# A nanobody against a Marinoscillum J domain-containing protein

Our target is a J domain-containing protein from Marinoscillum: MNLRAYLIGKKIDPDRLKSNESDLYKSFNIIFSQMHPDSFTAQKLFLINKLRRKYRLEKEPEENAVKQVKKVKPKIVPRLK

Our starting nanobody, numbered sequentially along the chain: EVQLVESGGGVVQPGGSLRLSCAASGSIVSDNDVAWYRQAPGKQRELVALITSSGGLFSADSVKGRFTISRVNAKDTVYLQMNSLRPEDTALYYCYMDNIADEEDEDYWGQGTLVTVSS

Backbone model:
Amino acid sequence: MNLRAYLIGKKIDPDRLKSNESDLYKSFNIIFSQMHPDSFTAQKLFLINKLRRKYRLEKEPEENAVKQVKKVKPKIVPRLK
Amino acid sequence: EVQLVESGGGVVQPGGSLRLSCAASGSIVSDNDVAWYRQAPGKQRELVALITSSGGLFSADSVKGRFTISRVNAKDTVYLQMNSLRPEDTALYYCYMDNIADEEDEDYWGQGTLVTVSS
């Protein structure tokens, strides 16, 4: 598993993290290559959680598309007595 | 809001065993990383064990082979089985969870359960 896949699994946007925290991202690549992913999580748990809040991975487009289809249904026409 | 409630602490002789429980309100234990931390008087809080949302396990070197973390999703509970207890294991034990799945993504700490290992 590489750092990008790890970050996605933790709901962190790797592209935003790399762009905004380039020195940290470089450090993470080095450290992550040296240990098991679970050890990386244990060592950096609070930092990972902080970064998730700041650079949260967006994952909603497919769910929203399904709801959009539901909204195109015809309107109910009132009945005359 | 999620609440974490620790239980199972107590006084035990060296070499004894205890099982700590961390119960979460809101049925979210299975989706998150859950950790046990401990803090002895005058020391900094330290990680004891971790179970990840994918089931990965980590234990600190000081407790490796003696403590086992586990999760029972049907009960929304994480356990810490502590065997071969030593006086240096005396501490206040805290459960920690981060709700990875929720957009409101907040850290949760329990209030702690005291473990005392003495003759």

Every structure here is a computed model, and every effect on binding is a prediction from such models, with nothing measured.

## Asp33 to Glu, Gly56 to Arg

We begin with two substitutions in the binder. Asp33, in CDR1, forms a salt bridge with target Lys10, while Gly56, in CDR2, grazes target Asp38. The pair is predicted to destabilize the complex. The variant has no reliable placement on the target, so we cannot read new contacts or assign blame.

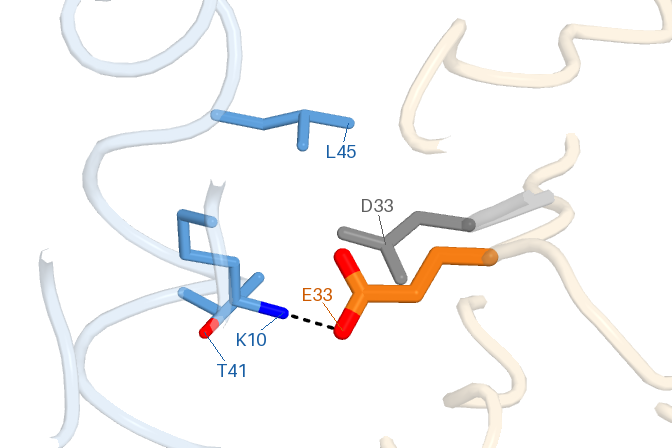
Asp33 to Glu near target Lys10, Thr41 and Leu45, with the old side chain gray, the new one orange and target residues blue. In every panel, a dashed line is a polar contact in that particular model; the text follows the consensus of the predictions, so the two can differ.

## Ala35 to Leu, Thr52 to Ser

In CDR1, Ala35 just reaches target Leu45, and in CDR2, Thr52 brushes target Lys10 and Asp38. Substituting both is predicted to be deleterious. The binding mode is uncertain; leucine may crowd its site, or threonine's methyl group may be missed.

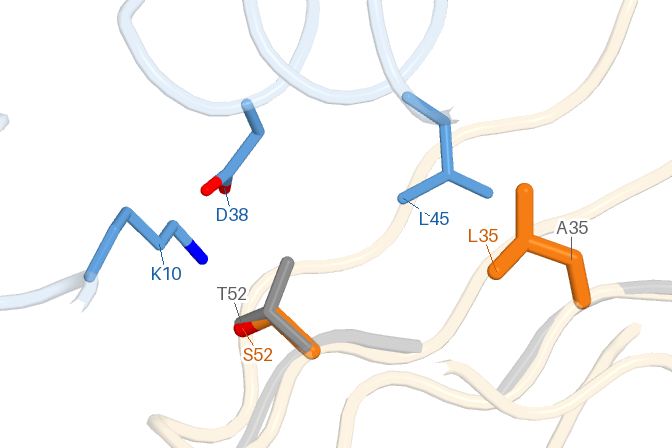
Ala35 to Leu and Thr52 to Ser, overlaid on the parent's pose, with target Lys10, Asp38 and Leu45.

## Leu57 to Gly

Now we remove the side chain of Leu57, a CDR2 residue in marginal contact with target Asp38. The prediction is a less stable complex. No dependable pose emerges, and so faint a contact hardly explains the loss.

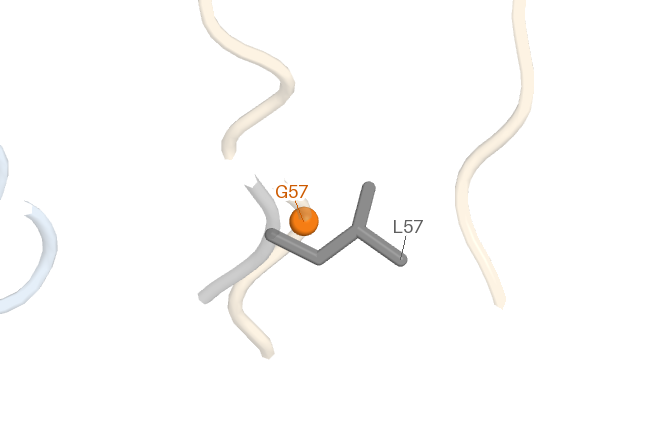
Leu57 to Gly, overlaid on the parent's pose, with no target residue close enough to draw.

## Asp33 to Glu

Let's take Asp33, the partner of target Lys10, by itself. Glutamate here is predicted to be deleterious. We get no trustworthy geometry, but since the charge is preserved, the extra methylene is the likely problem.

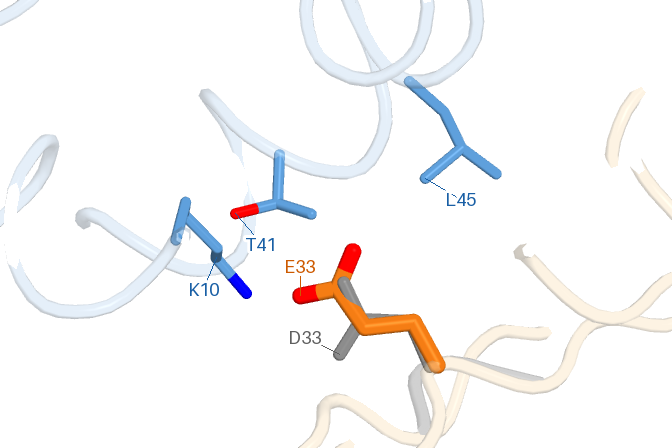
Asp33 to Glu, overlaid on the parent's pose, with target Lys10, Thr41 and Leu45.

## Ala35 to Gly

Back at Ala35, we delete the methyl group that skims target Leu45. This is predicted to destabilize the complex, and the pose is unresolved. Alanine may be about the right size, although the leucine variant never tested that in isolation.

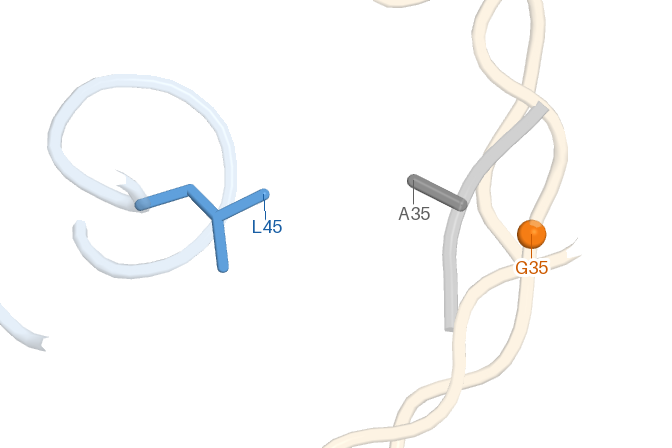
Ala35 to Gly beside target Leu45.

## Leu50 to Asn

Leu50, in CDR2, rests against target Thr41 and Ala42. Asparagine is predicted to be deleterious, and the variant cannot be placed with confidence. A polar amide is probably a poor match for the methyl groups on this stretch of helix.

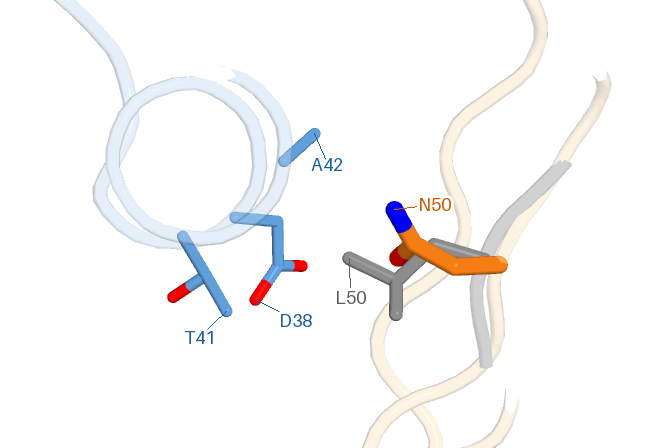
Leu50 to Asn, overlaid on the parent's pose, with target Asp38, Thr41 and Ala42.

## Gly56 to Arg, Asp105 to Thr

Here the binder's Gly56, at the edge of target Asp38, changes along with CDR3's Asp105, which lies against target Arg53. Together they are predicted to destabilize the complex. The docking is unclear, though removing an acid beside an arginine could be costly.

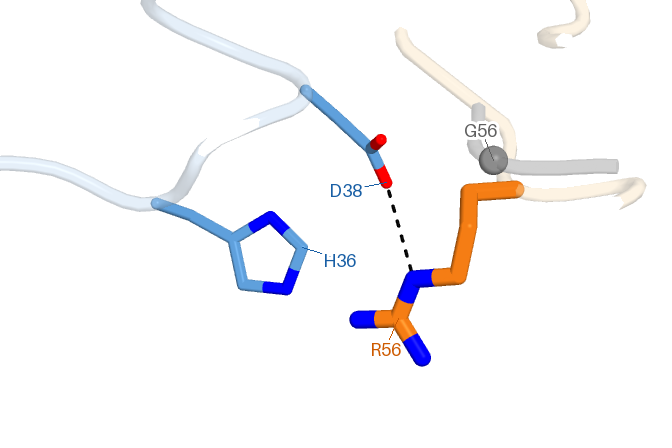
Gly56 to Arg with target His36 and Asp38.

## Gly56 to Asn, Ile100 to Asp

Gly56 again gives up its slight contact with target Asp38, or at least its glycine. In CDR3, Ile100 leans on target Lys11 and makes a backbone hydrogen bond to target Arg56. The predicted effect is deleterious, with no credible pose. Aspartate might suit these basic neighbors by charge, but it cannot cover a lysine's hydrocarbon stem as isoleucine can; either substitution could be responsible.

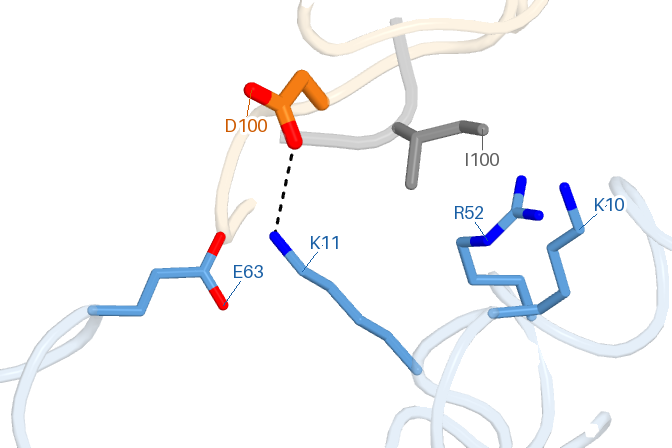
Ile100 to Asp with target Lys10, Lys11, Arg52 and Glu63.

## Thr52 to Ala

What about Thr52 alone, with its light contacts to target Lys10 and Asp38? Alanine is predicted to destabilize the complex. The geometry stays ambiguous, but both serine and alanine lack threonine's branch, so its shape may matter.

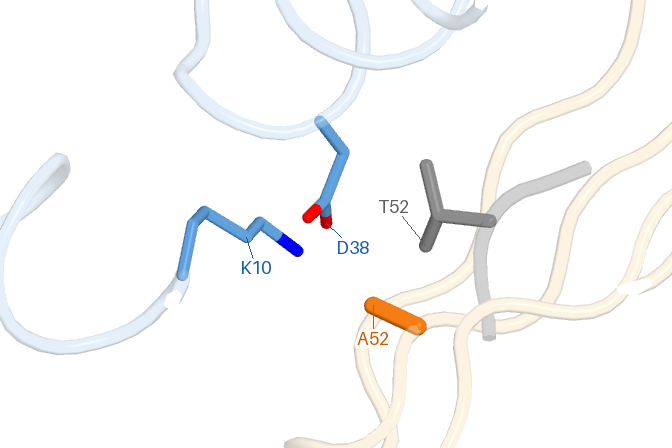
Thr52 to Ala with target Lys10 and Asp38.

## Asn32 to Ser, Phe58 to Pro

Asn32, in CDR1, has no consistent target contact, whereas Phe58, in CDR2, sits against target Ala42. This combination is predicted to be neutral. It yields no firm pose to interpret, and the starting design remains the parent.

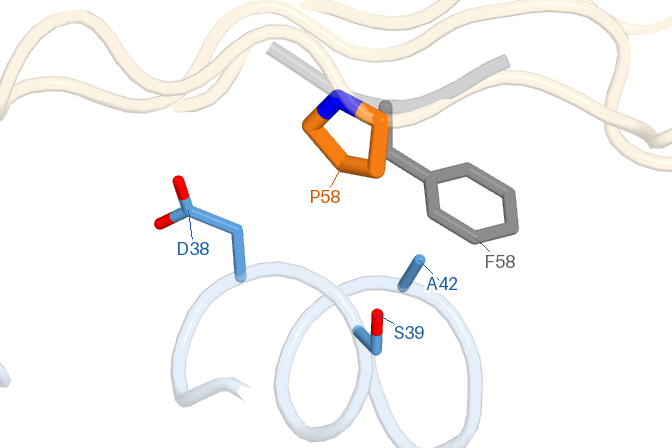
Phe58 to Pro, overlaid on the parent's pose, with target Asp38, Ser39 and Ala42.

## Phe58 to Pro, Asp107 to Gly

Now Phe58, over target Ala42, changes together with CDR3's Asp107, which forms a salt bridge with target Arg53. The variant is predicted to stabilize the complex, and it becomes our parent.

The binder shifts. Pro58 meets both Asp38 and Ala42 of the target, and Gly107 grazes target Asn49. Binder Asp98 gains contact with target Leu45, and Ile100 with target Lys10, while binder Tyr96 loses its hydrogen bond to Asn49. A compact proline and a flexible glycine may allow a closer fit, but neither is tested alone.

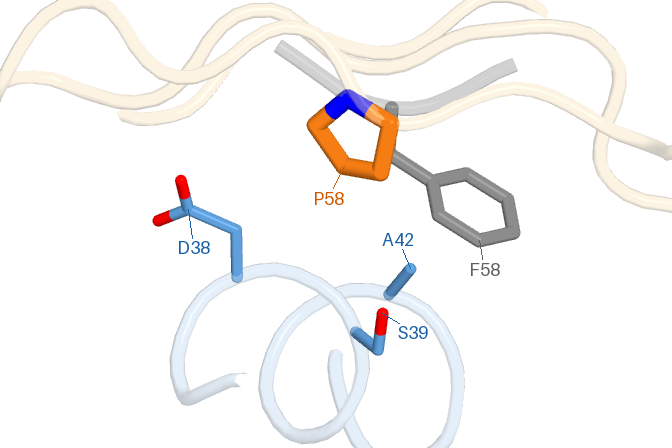
Phe58 to Pro with target Asp38, Ser39 and Ala42.

## Asn32 to Ser

On this parent we revisit Asn32, which has no lasting contact with the target. Serine is predicted to be beneficial, so we carry it forward.

Ser32 makes no steady contact either. Elsewhere, binder Leu50 reaches target Leu45 as Asp98 leaves it, and binder Asp105 gains a backbone hydrogen bond to target Asn49. The effect is presumably indirect, perhaps through the shape of CDR1.

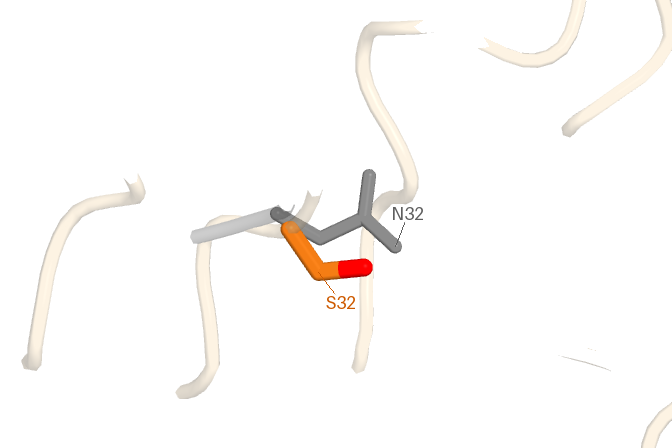
Asn32 to Ser, with no target residue near enough to draw.

## Glu103 to Asp

Glu103, in CDR3, lies against target Arg56. Shortening it is predicted to leave stability essentially unchanged, and we keep the parent. Aspartate holds the same contact, suggesting that either acid will do.

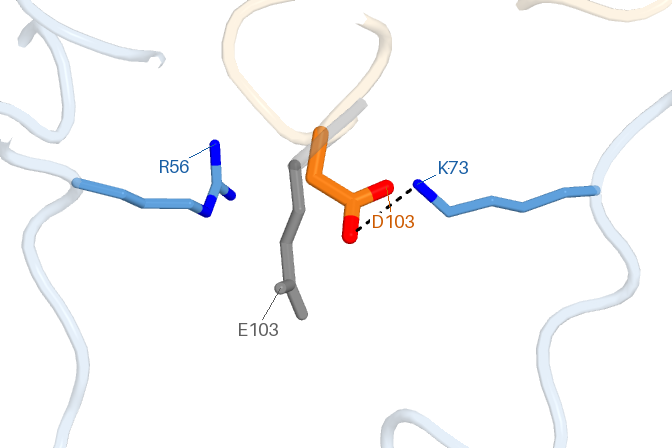
Glu103 to Asp, with the parent overlaid on the new pose, near target Arg56 and Lys73.

## Leu57 to Gly, Glu106 to Gly

Leu57 only brushes target Asp38, and CDR3's Glu106 rests on target Arg53. Turning both into glycine is predicted to stabilize the complex, giving us a new parent.

Gly57 forms a backbone hydrogen bond to Asp38, Gly106 skims target Asn49, and binder Asp105 now makes a salt bridge with Arg53. Binder Leu47 loses target Ala42, and Glu103 loses target Arg56. Glycine may let the backbone approach more closely. Remember, though, that Leu57 to Gly alone was predicted to be deleterious in the starting design, so the gain may depend on the new background or on Gly106.

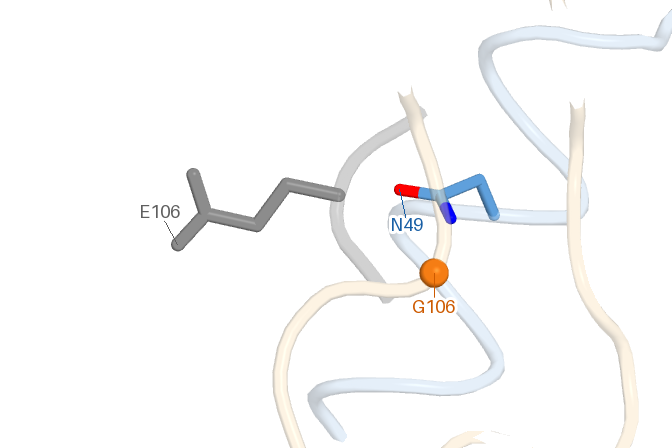
Glu106 to Gly, with the parent overlaid on the new pose, near target Asn49.

## Tyr96 to Thr, Asp102 to Pro

Both positions are in CDR3: Tyr96 covers target Leu45 and Phe46, and Asp102 makes a backbone hydrogen bond to target Arg56. The pair is predicted to be strongly deleterious, and no convincing pose remains. Threonine offers much less hydrophobic surface, and proline constrains the backbone and lacks an amide hydrogen; either could hurt.

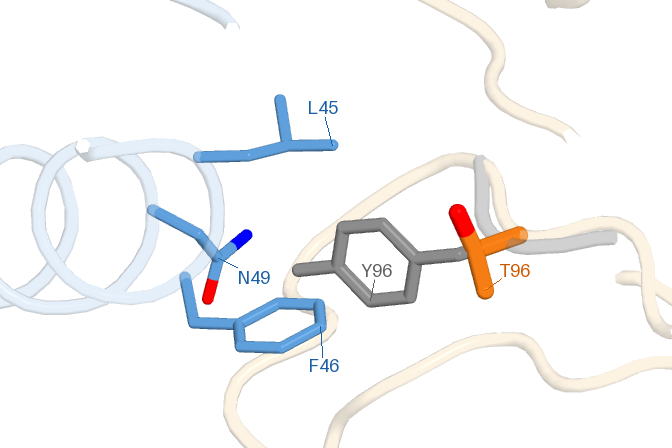
Tyr96 to Thr, overlaid on the parent's pose, with target Leu45, Phe46 and Asn49.

## Gly56 to Lys, Tyr96 to Leu

Next we change binder Gly56, on the fringe of target Asp38, and Tyr96, on target Leu45 and Phe46. A large destabilization is predicted.

Lys56 still only grazes Asp38, and Leu96 keeps both hydrophobic partners. However, binder Tyr37 loses Phe46, and Gly57 loses its hydrogen bond. New contacts from binder Asp33, Asp98 and Asp105 to target Thr41, Leu45 and Arg53, respectively, apparently do not compensate. The ring may organize this patch, or lysine may disturb CDR2.

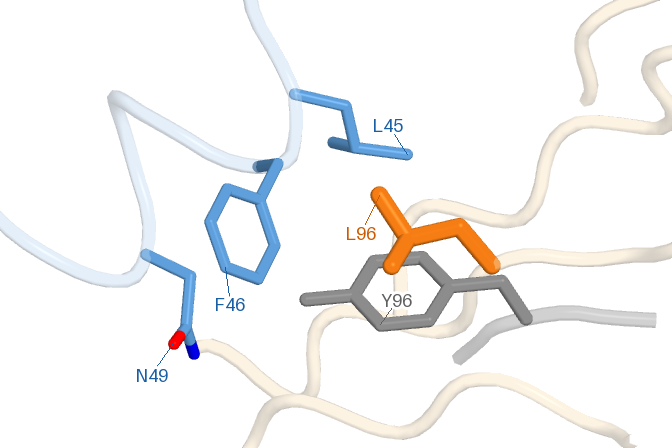
Tyr96 to Leu with target Leu45, Phe46 and Asn49.

## Tyr96 to Arg

Here only Tyr96 changes, again over target Leu45 and Phe46. Arginine is predicted to be deleterious, so the parent stands.

The binder moves, and Arg96 retains only Phe46. Binder Glu103 regains target Arg56, but the salt bridges from Asp98 to target Arg52 and from Asp105 to target Arg53 disappear. Taken with threonine and leucine, this suggests that the aromatic ring helps position CDR3.

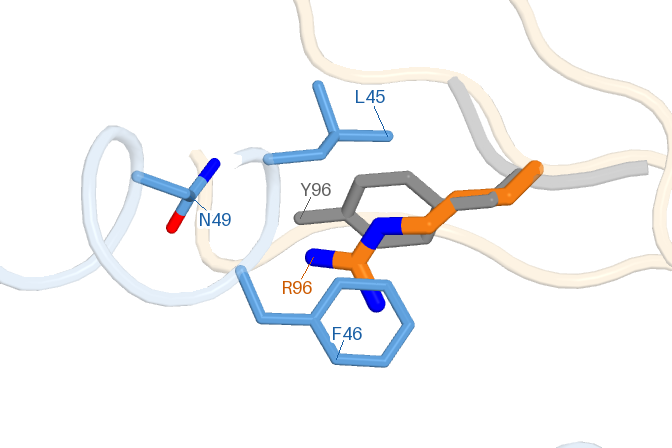
Tyr96 to Arg, with the parent overlaid on the new pose, near target Leu45, Phe46 and Asn49.

## The design and its target

Our best design carries Asn32 to Ser, Leu57 to Gly, Phe58 to Pro, Glu106 to Gly and Asp107 to Gly. It is predicted to form a far more stable complex than the start, with a confidently modelled interface.

Its sequence is: EVQLVESGGGVVQPGGSLRLSCAASGSIVSDSDVAWYRQAPGKQRELVALITSSGGGPSADSVKGRFTISRVNAKDTVYLQMNSLRPEDTALYYCYMDNIADEEDGGYWGQGTLVTVSS

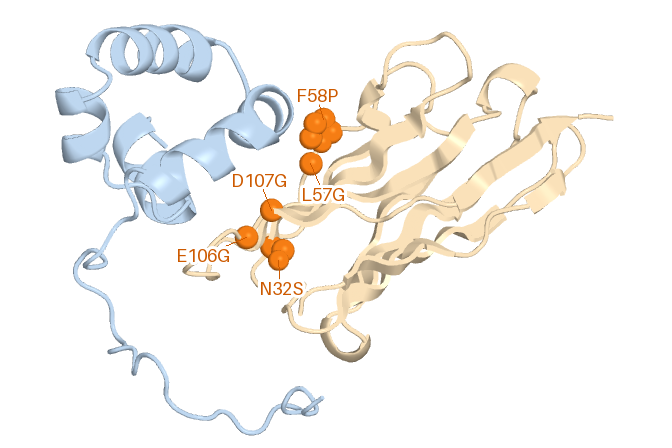
The whole final complex, with the target pale blue, the binder pale orange and the substituted side chains as orange spheres.

So what does this target want? The predictions favor hydrophobic cover for its helical patch: binder Tyr96 and framework Tyr37 over Leu45 and Phe46, framework Arg45 and Trp109 against Phe46, and Leu50 over Thr41 and Ala42.

Around that patch, they favor acids facing basic residues: binder Asp33, Asp98 and Asp105 pair with target Lys10, Arg52 and Arg53. Asp98 and Asp105 also hydrogen-bond to target Asn49. Binder Ile100 lies along target Lys10, Lys11 and Arg52, while the backbone of residues 100 to 102 holds target Arg56. Near target Asp38, the models favor compact binder residues: Thr52, Gly57 and Pro58.

The predictions argue against lengthening Asp33, trimming Ala35 or Thr52, making Leu50 polar, or removing Tyr96's ring. Side chains at binder position 56 also look unpromising, although each was tested only alongside another substitution.